Tuning a nanobody against a bacterial TRCF domain

An aspartate juts from a helix of the target, a bacterial TRCF domain-containing protein, placing a negative charge beside a nonpolar patch of alanine, leucine and isoleucine. Nothing here rests on a binding measurement: every structure and every outcome is a prediction.

Target sequence: VQRDKSECLINLRVDAYIPETYIADGPGRIEAYKRIAAIQTPEDAADVLDELIDRYGDPPPSVSDLVNVSLARVQA

Starting nanobody: QVQLVESGGGLVQAGDSLRLACAASGITSSIIISGWFRQAPGKEREYIARIIVGGTSTYYADSVKGRYTISRDNAKNTAYLQMNSLKPEDTANYYCAASLIYLTPDEWRLFQYWGQGTQVTVSS

Predicted complex (target, then binder):
């Protein structure tokens, strides 16, 4: 086995961020982080995704990982 | 524990329209995206459309943009694919899929639930 389960989880968390290439504006990135952290339901996630896609386009994997971490937390 | 069943496929002529439906059952309240794929014989599966469940944002592959429209009736847990101006190259087995997490277009292999497929054949 080439990969440890713990390495996969660590890599996932390290790769979850909002790059400047997606949201160039610093205050905008901070607001997006806050919106994602506030997700409490799948409906919240859908609202956040709608706004991100509308304003900035389809999120890259690092941003989708942020949303999915919040979804996993609220489904636990 | 989501099950997906496609319907609406068939044989049509070039220029015709078809509407596919994908009925979801089971524990459907956690679905975050519904997507449509197609696969022609001898070709790789193509991700063609996606909708955010509970939202309005859509994605379309360039090959179908402007001709296909994805929609969803959340009360019926059913996603639809309206296909207009069909061409012979649209001939394929069409699959619906659902995911409990957001997936980018490049992550399509990670879709968790898949239907059995419905055949669409477009003759010239």
């Amino acid at each position: 086995v080439q990969r440890d389960k713990s390495e996969c989880l660590i890599n996932l968390r390290v790769d979850a961020y909002i790059p400047e290439t997606y949201i160039a504006d610093g205050p905008g990135r901070i607001e997006a982080y806050k919106r994602i952290a506030a997700i409490q339901t799948p409906e919240d996630a859908a609202d956040v995704l709608d706004e991100l896609i509308d304003r900035y386009g389809d999120p890259p994997p690092s941003v989708s990982d942020l949303v999915n971490v919040s979804l996993a937390r609220v489904q636990a | 524990q989501v099950q997906l069943v496609e319907s609406g496929g068939g044989l049509v002529q070039a220029g015709d329209s078809l509407r596919l439906a994908c009925a979801a059952s089971g524990i459907t309240s956690s679905i975050i995206i519904s997507g449509w794929f197609r696969q022609a014989p001898g070709k790789e599966r193509e991700y063609i459309a996606r909708i955010i469940v509970g939202g309005t944002s859509t994605y379309y592959a360039d090959s179908v943009k402007g001709r296909y429209t994805i929609s969803r009736d959340n009360a019926k847990n059913t996603a639809y694919l309206q296909m207009n101006s069909l061409k012979p190259e649209d001939t394929a087995n069409y699959y619906c899929a659902a995911s409990l997490i957001y997936l980018t277009p490049d992550e399509w292999r990670l879709f968790q639930y898949w239907g059995q497929g419905t055949q669409v054949t477009v003759s010239s």

Numbering runs sequentially along each chain and follows no antibody scheme. The aspartate is target D50, and the binder's CDR2 loop hydrogen bonds to it through T56 and S57. Nearby, binder I52 rests on target A46 and I53, while I32 in CDR1 spans target A46 and L71. In CDR3, I101 lies against target N68, and Y102 covers target L49, P59 and S64 while its backbone bonds to N68. Each step applies swaps to the binder, starting from the best design so far.

1. Q: What does I32P+S57N+T104E do to the starting design?

A: Predicted affinity falls sharply, and the binder has no reliable placement. The swaps alter I32, which lay on target A46 and L71, S57, which bonded to target D50, and the peripheral T104. Proline may distort CDR1, or asparagine may fit poorly where serine sat, but their effects cannot be separated.

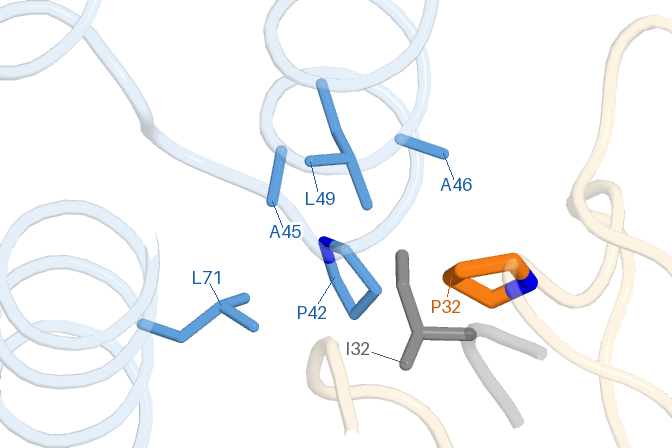
I32P near target A46, L49 and L71, with the old side chain gray, the new one orange and target residues blue. Dashes in these pictures mark polar contacts in a single prediction; some don't hold up in repeat predictions, and the text doesn't count them.

2. Q: How does G55H+T104Y+P105S fare?

A: It is predicted to weaken binding greatly, leaving no trustworthy pose. All three original residues only graze the target: G55 at A46 and D50, T104 at P59 and S64, and P105 at D58. Such light contacts do not explain the loss, which may involve loop shape.

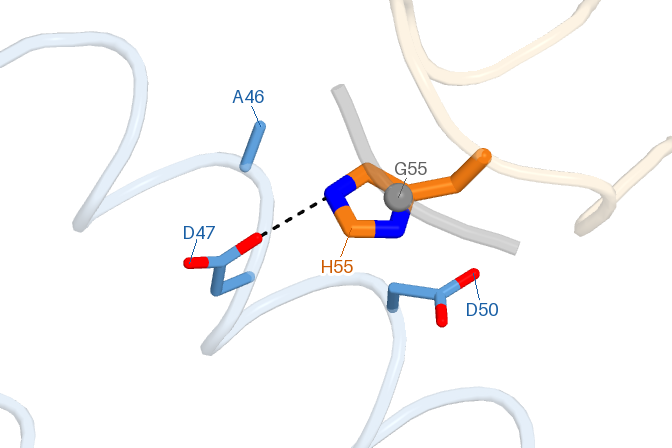
G55H beside target A46, D47 and D50.

3. Q: What follows from V53K+S57E+L100H?

A: Predicted affinity again falls steeply, and the new contacts are too uncertain to read. Binder V53 and L100 had little contact to lose, whereas S57 bonded to target D50. Glutamate there would set a longer, negative side chain against an acid, a plausible but unisolated cause.

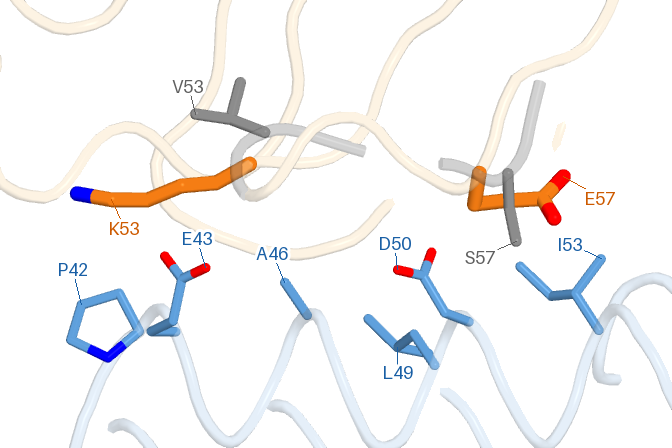
S57E and V53K with target A46, D50 and I53.

4. Q: What happens with I101Y alone?

A: Predicted affinity rises, and this becomes the best design so far. Isoleucine at this CDR3 position met target N68, while tyrosine also reaches L71 and A72, probably because its broad ring covers more of the nonpolar helix surface. Binder S30 and the backbone of L100 also gain hydrogen bonds to target Q75.

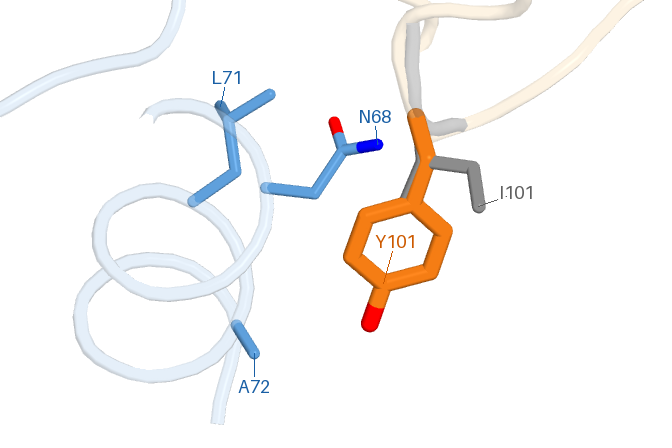
I101Y against target N68, L71 and A72.

5. Q: With Y101 in place, what does T56R do?

A: Predicted affinity holds about level, so T56 stays. Arginine keeps the backbone bond to target D50 and replaces threonine's side-chain hydrogen bond with a salt bridge, while binder S30 loses a backbone bond to target Q75. Trading one polar contact for another may bring little when water competes for both.

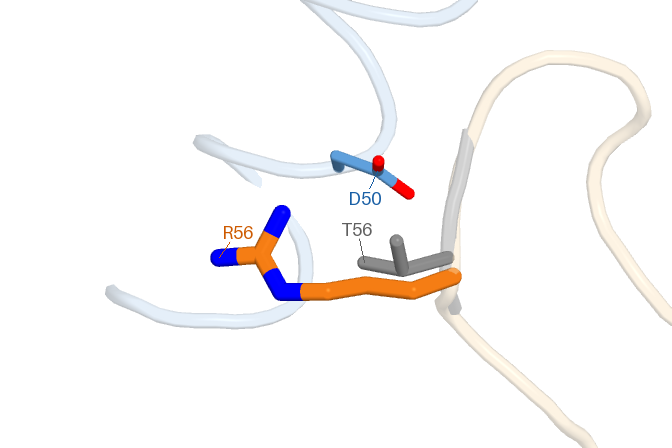
T56R next to target D50.

6. Q: What is the effect of G55R+L100R+Y101E?

A: The combination is predicted to weaken binding. R55 forms a salt bridge with target D47, and E101 forms one with target R3. However, position 101 no longer covers target L71 and A72, binder positions 30 and 100 lose their bonds to target Q75, and T56 loses its backbone bond to target D50. The new charge pairs apparently fail to repay those losses.

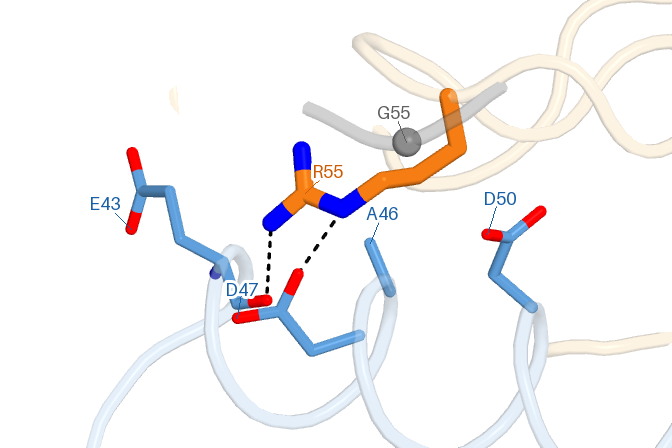
G55R among target E43, A46, D47 and D50.

7. Q: Where does I32K+R50K+G55N lead?

A: Predicted affinity drops a long way, with no dependable pose. Binder I32 had been resting on target P42 and L71, while R50 and G55 only skimmed the surface. Burying lysine's charge against nonpolar residues is probably costly, though either CDR2 swap could contribute.

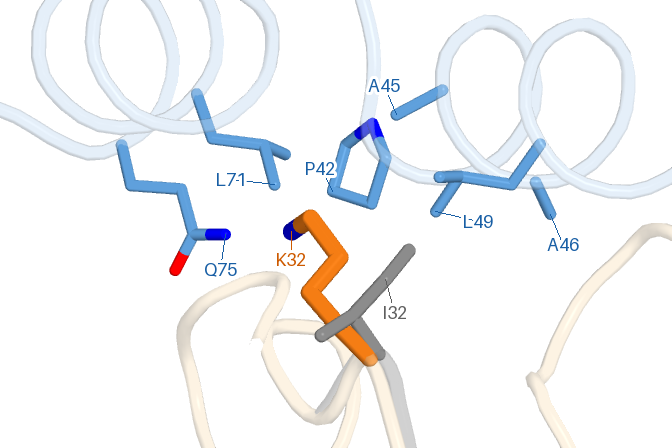
I32K, overlaid on the earlier design's pose, near target P42, A46 and L71.

8. Q: How does G54Y+Y101I+E107Q compare?

A: There is little change in predicted affinity, and the swaps are not kept. I101 gives up target L71 and A72, and binder S30 loses a hydrogen bond to target Q75. Meanwhile Y54 settles on target P42 and E43, binder I52 reaches target L49, and Q107 just brushes target S64. Gains around CDR2 may offset the losses.

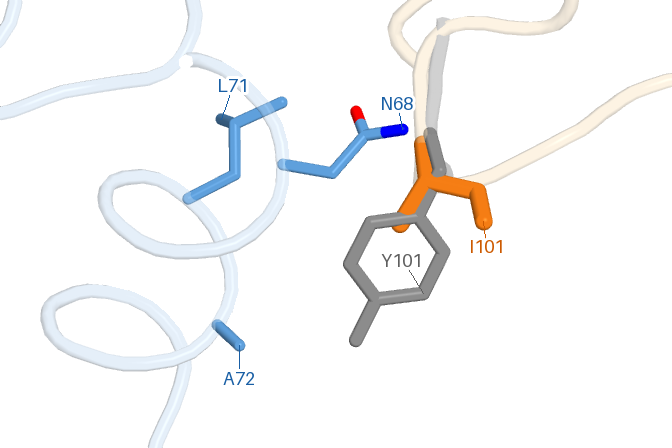
Y101I with target N68, L71 and A72.

9. Q: And what of Y101I+L110E?

A: Predicted affinity falls. Position 101 again retreats to target N68 alone, and binder S30 again loses a bond to target Q75, this time with no new packing elsewhere. Position 110 has no stable target contact before or after, although an indirect effect of its new charge remains possible.

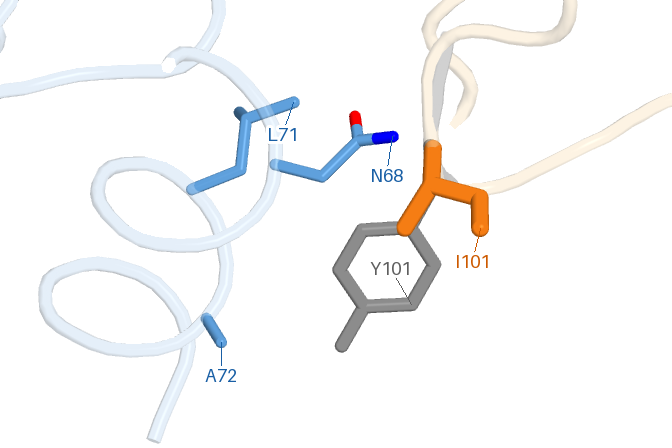
Y101I facing target N68, L71 and A72.

10. Q: What comes of G54A+Y102W?

A: Predicted binding is essentially unchanged, so the step 4 design stands. W102 retains target L49, S64 and the backbone bond to N68, exchanges P59 for I53, and adds a hydrogen bond to S64. A54 meets target E43, but binder S30 loses its bonds to target Q75. Position 102 seems able to accommodate another large aromatic ring.

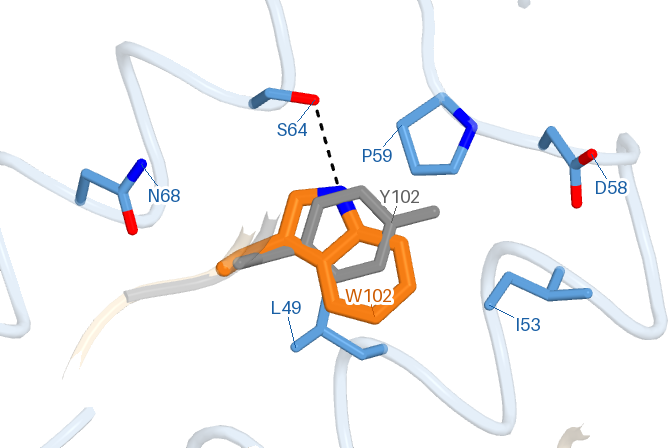
Y102W amid target L49, I53, P59, S64 and N68.

11. Q: What does L100F+Y101I+L103I do within CDR3?

A: It is predicted to strengthen binding, and all three swaps carry forward. Their own contacts do not explain this: F100 keeps the backbone bond to target Q75, I101 covers less than tyrosine, and I103 has no stable contact. Elsewhere, binder Y102 bonds to target D58, T104 bonds to the backbone of target P59, and S30 gains target P42 while losing a bond to Q75. The swaps may reseat the loop together.

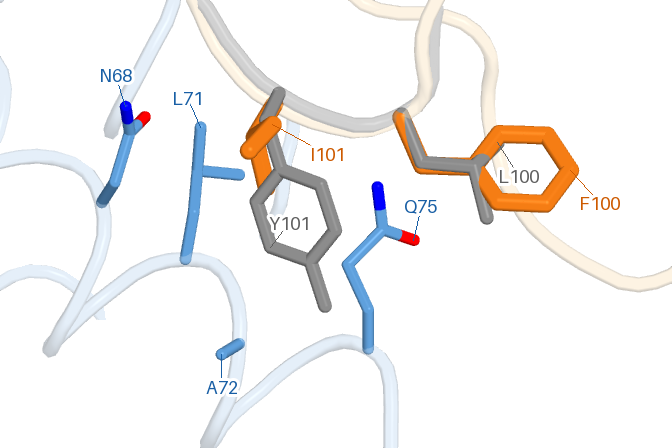
Y101I and L100F along target N68, L71, A72 and Q75.

12. Q: How does this design respond to S57D+Y59W+F100Y?

A: Predicted affinity falls sharply, and the binder adopts a different pose. Position 57 loses target D50 and I53, and W59 makes no lasting contact. Y100 leaves target Q75 for L49, I53, P59 and N68, roughly where binder Y102 sat. Repulsion between binder D57 and target D50 may help drive the rearrangement.

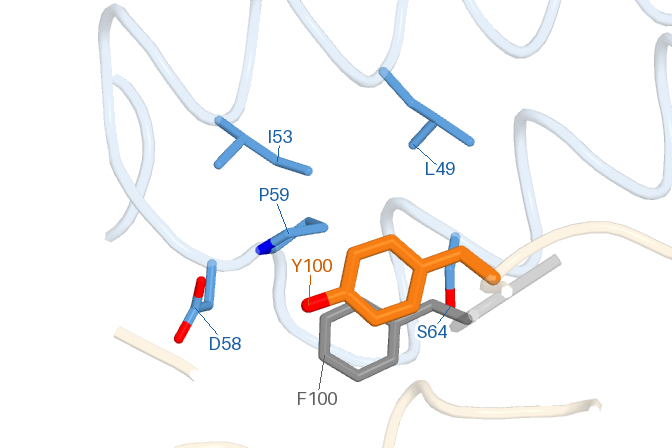
F100Y, with the old binder overlaid on the new pose, near target L49, I53 and P59.

13. Q: What about I52F+Y59F+F100Y?

A: These swaps are predicted to weaken binding. F52 adds target L49 to A46 and I53, but Y100 loses the backbone bond to target Q75, and F59 has no stable contact. Binder I32 also leaves target A46, binder R50 loses a salt bridge to target D58, and T56 loses its backbone bond to target D50. The larger ring at 52 may displace its neighbours.

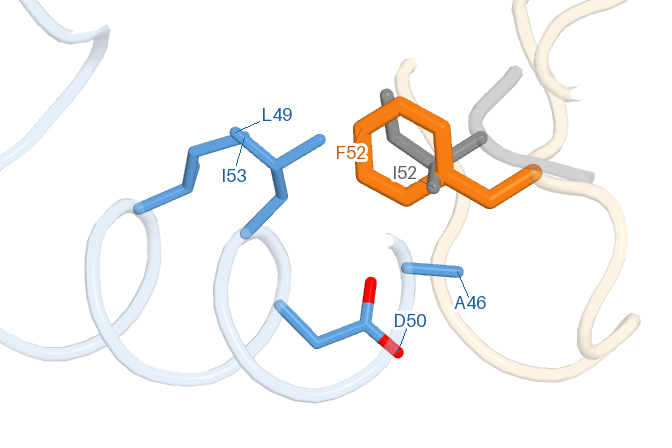
I52F beside target A46, L49, D50 and I53.

14. Q: How does S30D+Y59F+F100Y turn out?

A: Predicted affinity falls. D30 keeps its backbone bond to target Q75 but leans on that residue instead of P42, while F59 and Y100 have much the same contacts as their predecessors. Losing target P42 may matter, though Y59F and F100Y also appeared in the previous step and could share the cost.

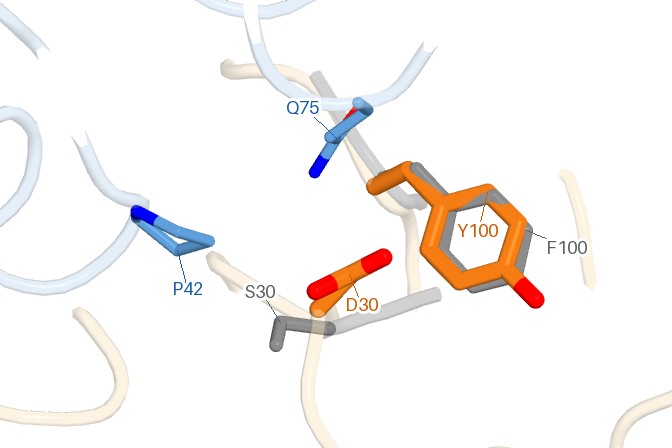
S30D and F100Y with target P42 and Q75.

15. Q: What results from I52L+S57K+Y102R?

A: The fall in predicted affinity is large, and no credible pose emerges. All three positions were well engaged: I52 on target A46 and I53, S57 on target D50, and Y102 across target L49, P59 and S64. Arginine is probably a poor substitute for the ring. A positive charge at 57 does not rescue the combination, hinting that serine's compact fit matters.

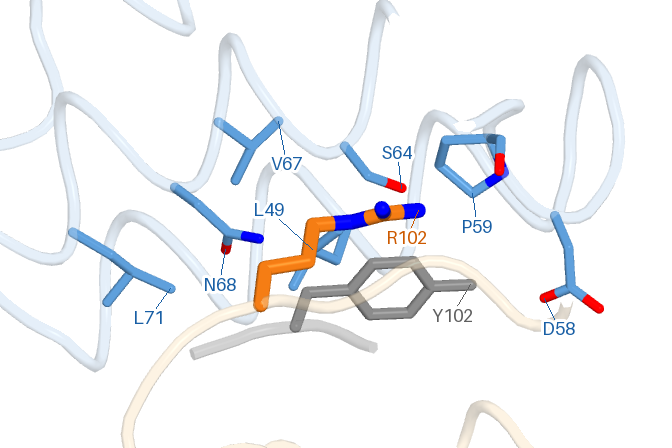
Y102R, overlaid on the earlier design's pose, among target L49, D58, P59 and S64.

16. Q: What changes with S30R+S34M?

A: Binding is predicted to weaken. Serine had touched target P42 and bonded through its backbone to Q75, whereas R30 merely grazes Q75, perhaps being too long to sit as closely. Binder S57 also loses its side-chain bond to target D50. M34 has no stable target contact, so any effect is presumably indirect.

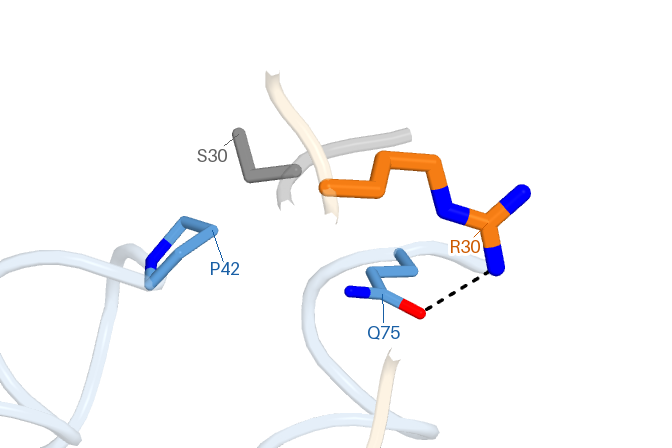
S30R near target P42 and Q75.

17. Q: What does G55D do on its own?

A: Predicted affinity falls steeply, and the binder cannot be placed with confidence. Glycine made only glancing contact with target A46 and D50, and aspartate would bring negative charge near target D47 and D50. Repulsion may be only part of the reason: histidine, arginine and asparagine here also belonged to losing designs, suggesting that CDR2 needs glycine's small size or backbone freedom.

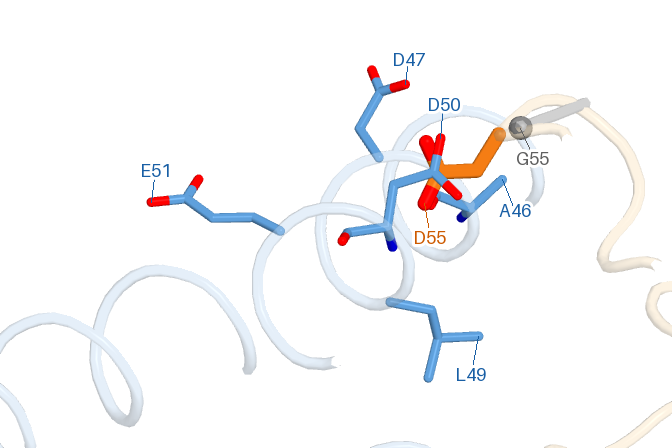
G55D, overlaid on the earlier design's pose, beside target A46, D47 and D50.

18. Q: What is the outcome of I32F+G54S+T56I?

A: Predicted affinity rises, making this the best design so far. F32 keeps target A46 and L71 and adds A45 and L49, a nonpolar patch that should suit a phenyl ring. I56 rests against target D50 without threonine's hydrogen bonds, while S54 supplies a new one. Together these changes appear to outweigh binder S30 losing target P42 and Q75, and I52 losing target I53.

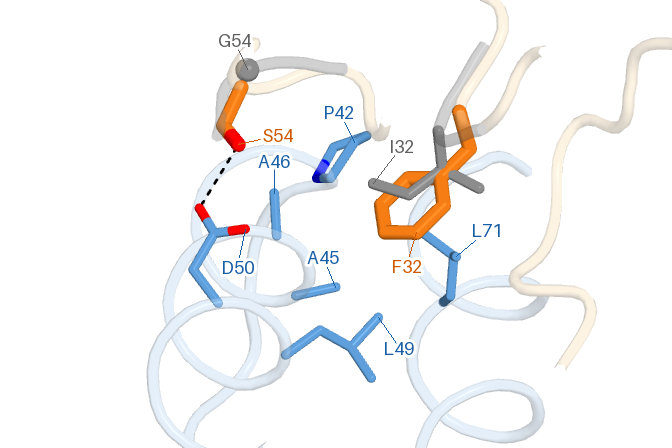
I32F and G54S with target A45, A46, L49, D50 and L71.

19. Q: From there, what does S30T+P105Y do?

A: The pair is predicted to strengthen binding, and both swaps are kept. T30 restores contact with target P42 and the backbone bond to Q75, which binder S29 now engages too. Proline had rested on target D58, whereas Y105 bonds to it through the backbone, plausibly using the amide hydrogen that proline lacks. Binder Y102 trades target S64 for I53. Neither swap is tested alone.

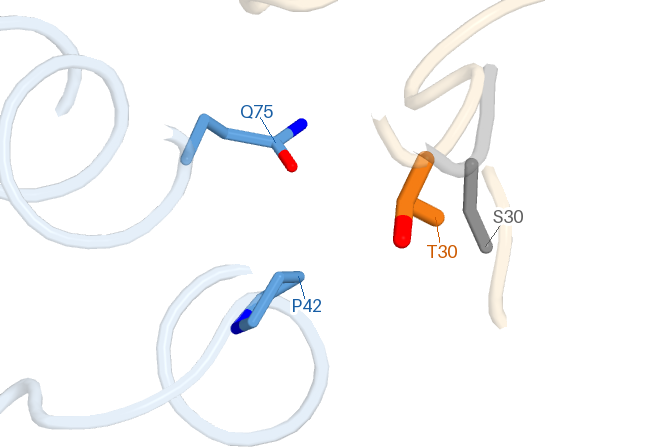
S30T, with the old binder overlaid on the new pose, near target P42 and Q75.

The best design overall comes from step 19 and carries S30T+I32F+G54S+T56I+L100F+L103I+P105Y. Its predicted affinity is far above that of the start, and its interface is modelled with confidence.

Final nanobody: QVQLVESGGGLVQAGDSLRLACAASGITSTIFISGWFRQAPGKEREYIARIIVSGISTYYADSVKGRYTISRDNAKNTAYLQMNSLKPEDTANYYCAASFIYITYDEWRLFQYWGQGTQVTVSS

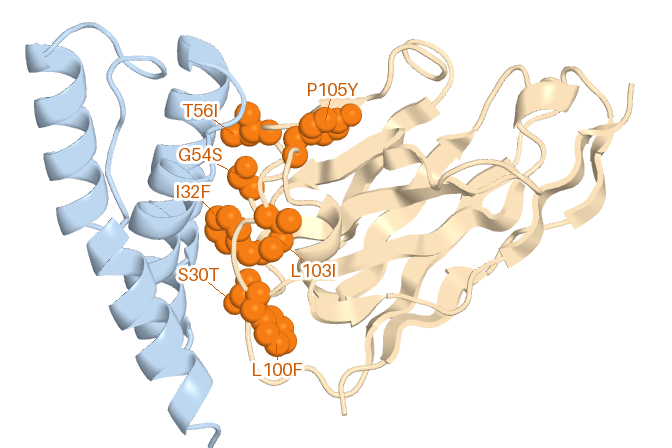
The whole final complex, with the target pale blue, the binder pale orange and side chains that differ from the start as orange spheres.

On this target, the predictions favor nonpolar coverage of the helices, bordered by hydrogen bonds. Binder position 32 suits a hydrophobic side chain, with phenylalanine spanning target A45, A46, L49 and L71. Position 102 suits a large aromatic over target L49 and I53, and tyrosine there also bonds to target D58. Isoleucine serves at 52, while 101 takes isoleucine or tyrosine against target N68, L71 and A72, depending on its neighbours.

Around target D50, the favored arrangement is small hydroxyl side chains at binder 54 and 57, with glycine at 55 and more latitude at 56. At one edge, a small residue such as threonine at 30 meets target P42, and the backbones of 30 and 100 hold target Q75. At the other, binder R50 and the backbone of 105 engage target D58.

The predictions argue against replacing binder G55 or S57, particularly with acids, against proline at 32, and against charges at 30, 32 or 102, although most of that evidence comes from combined swaps. They also give no reason to add salt bridges at the expense of existing packing and hydrogen bonds.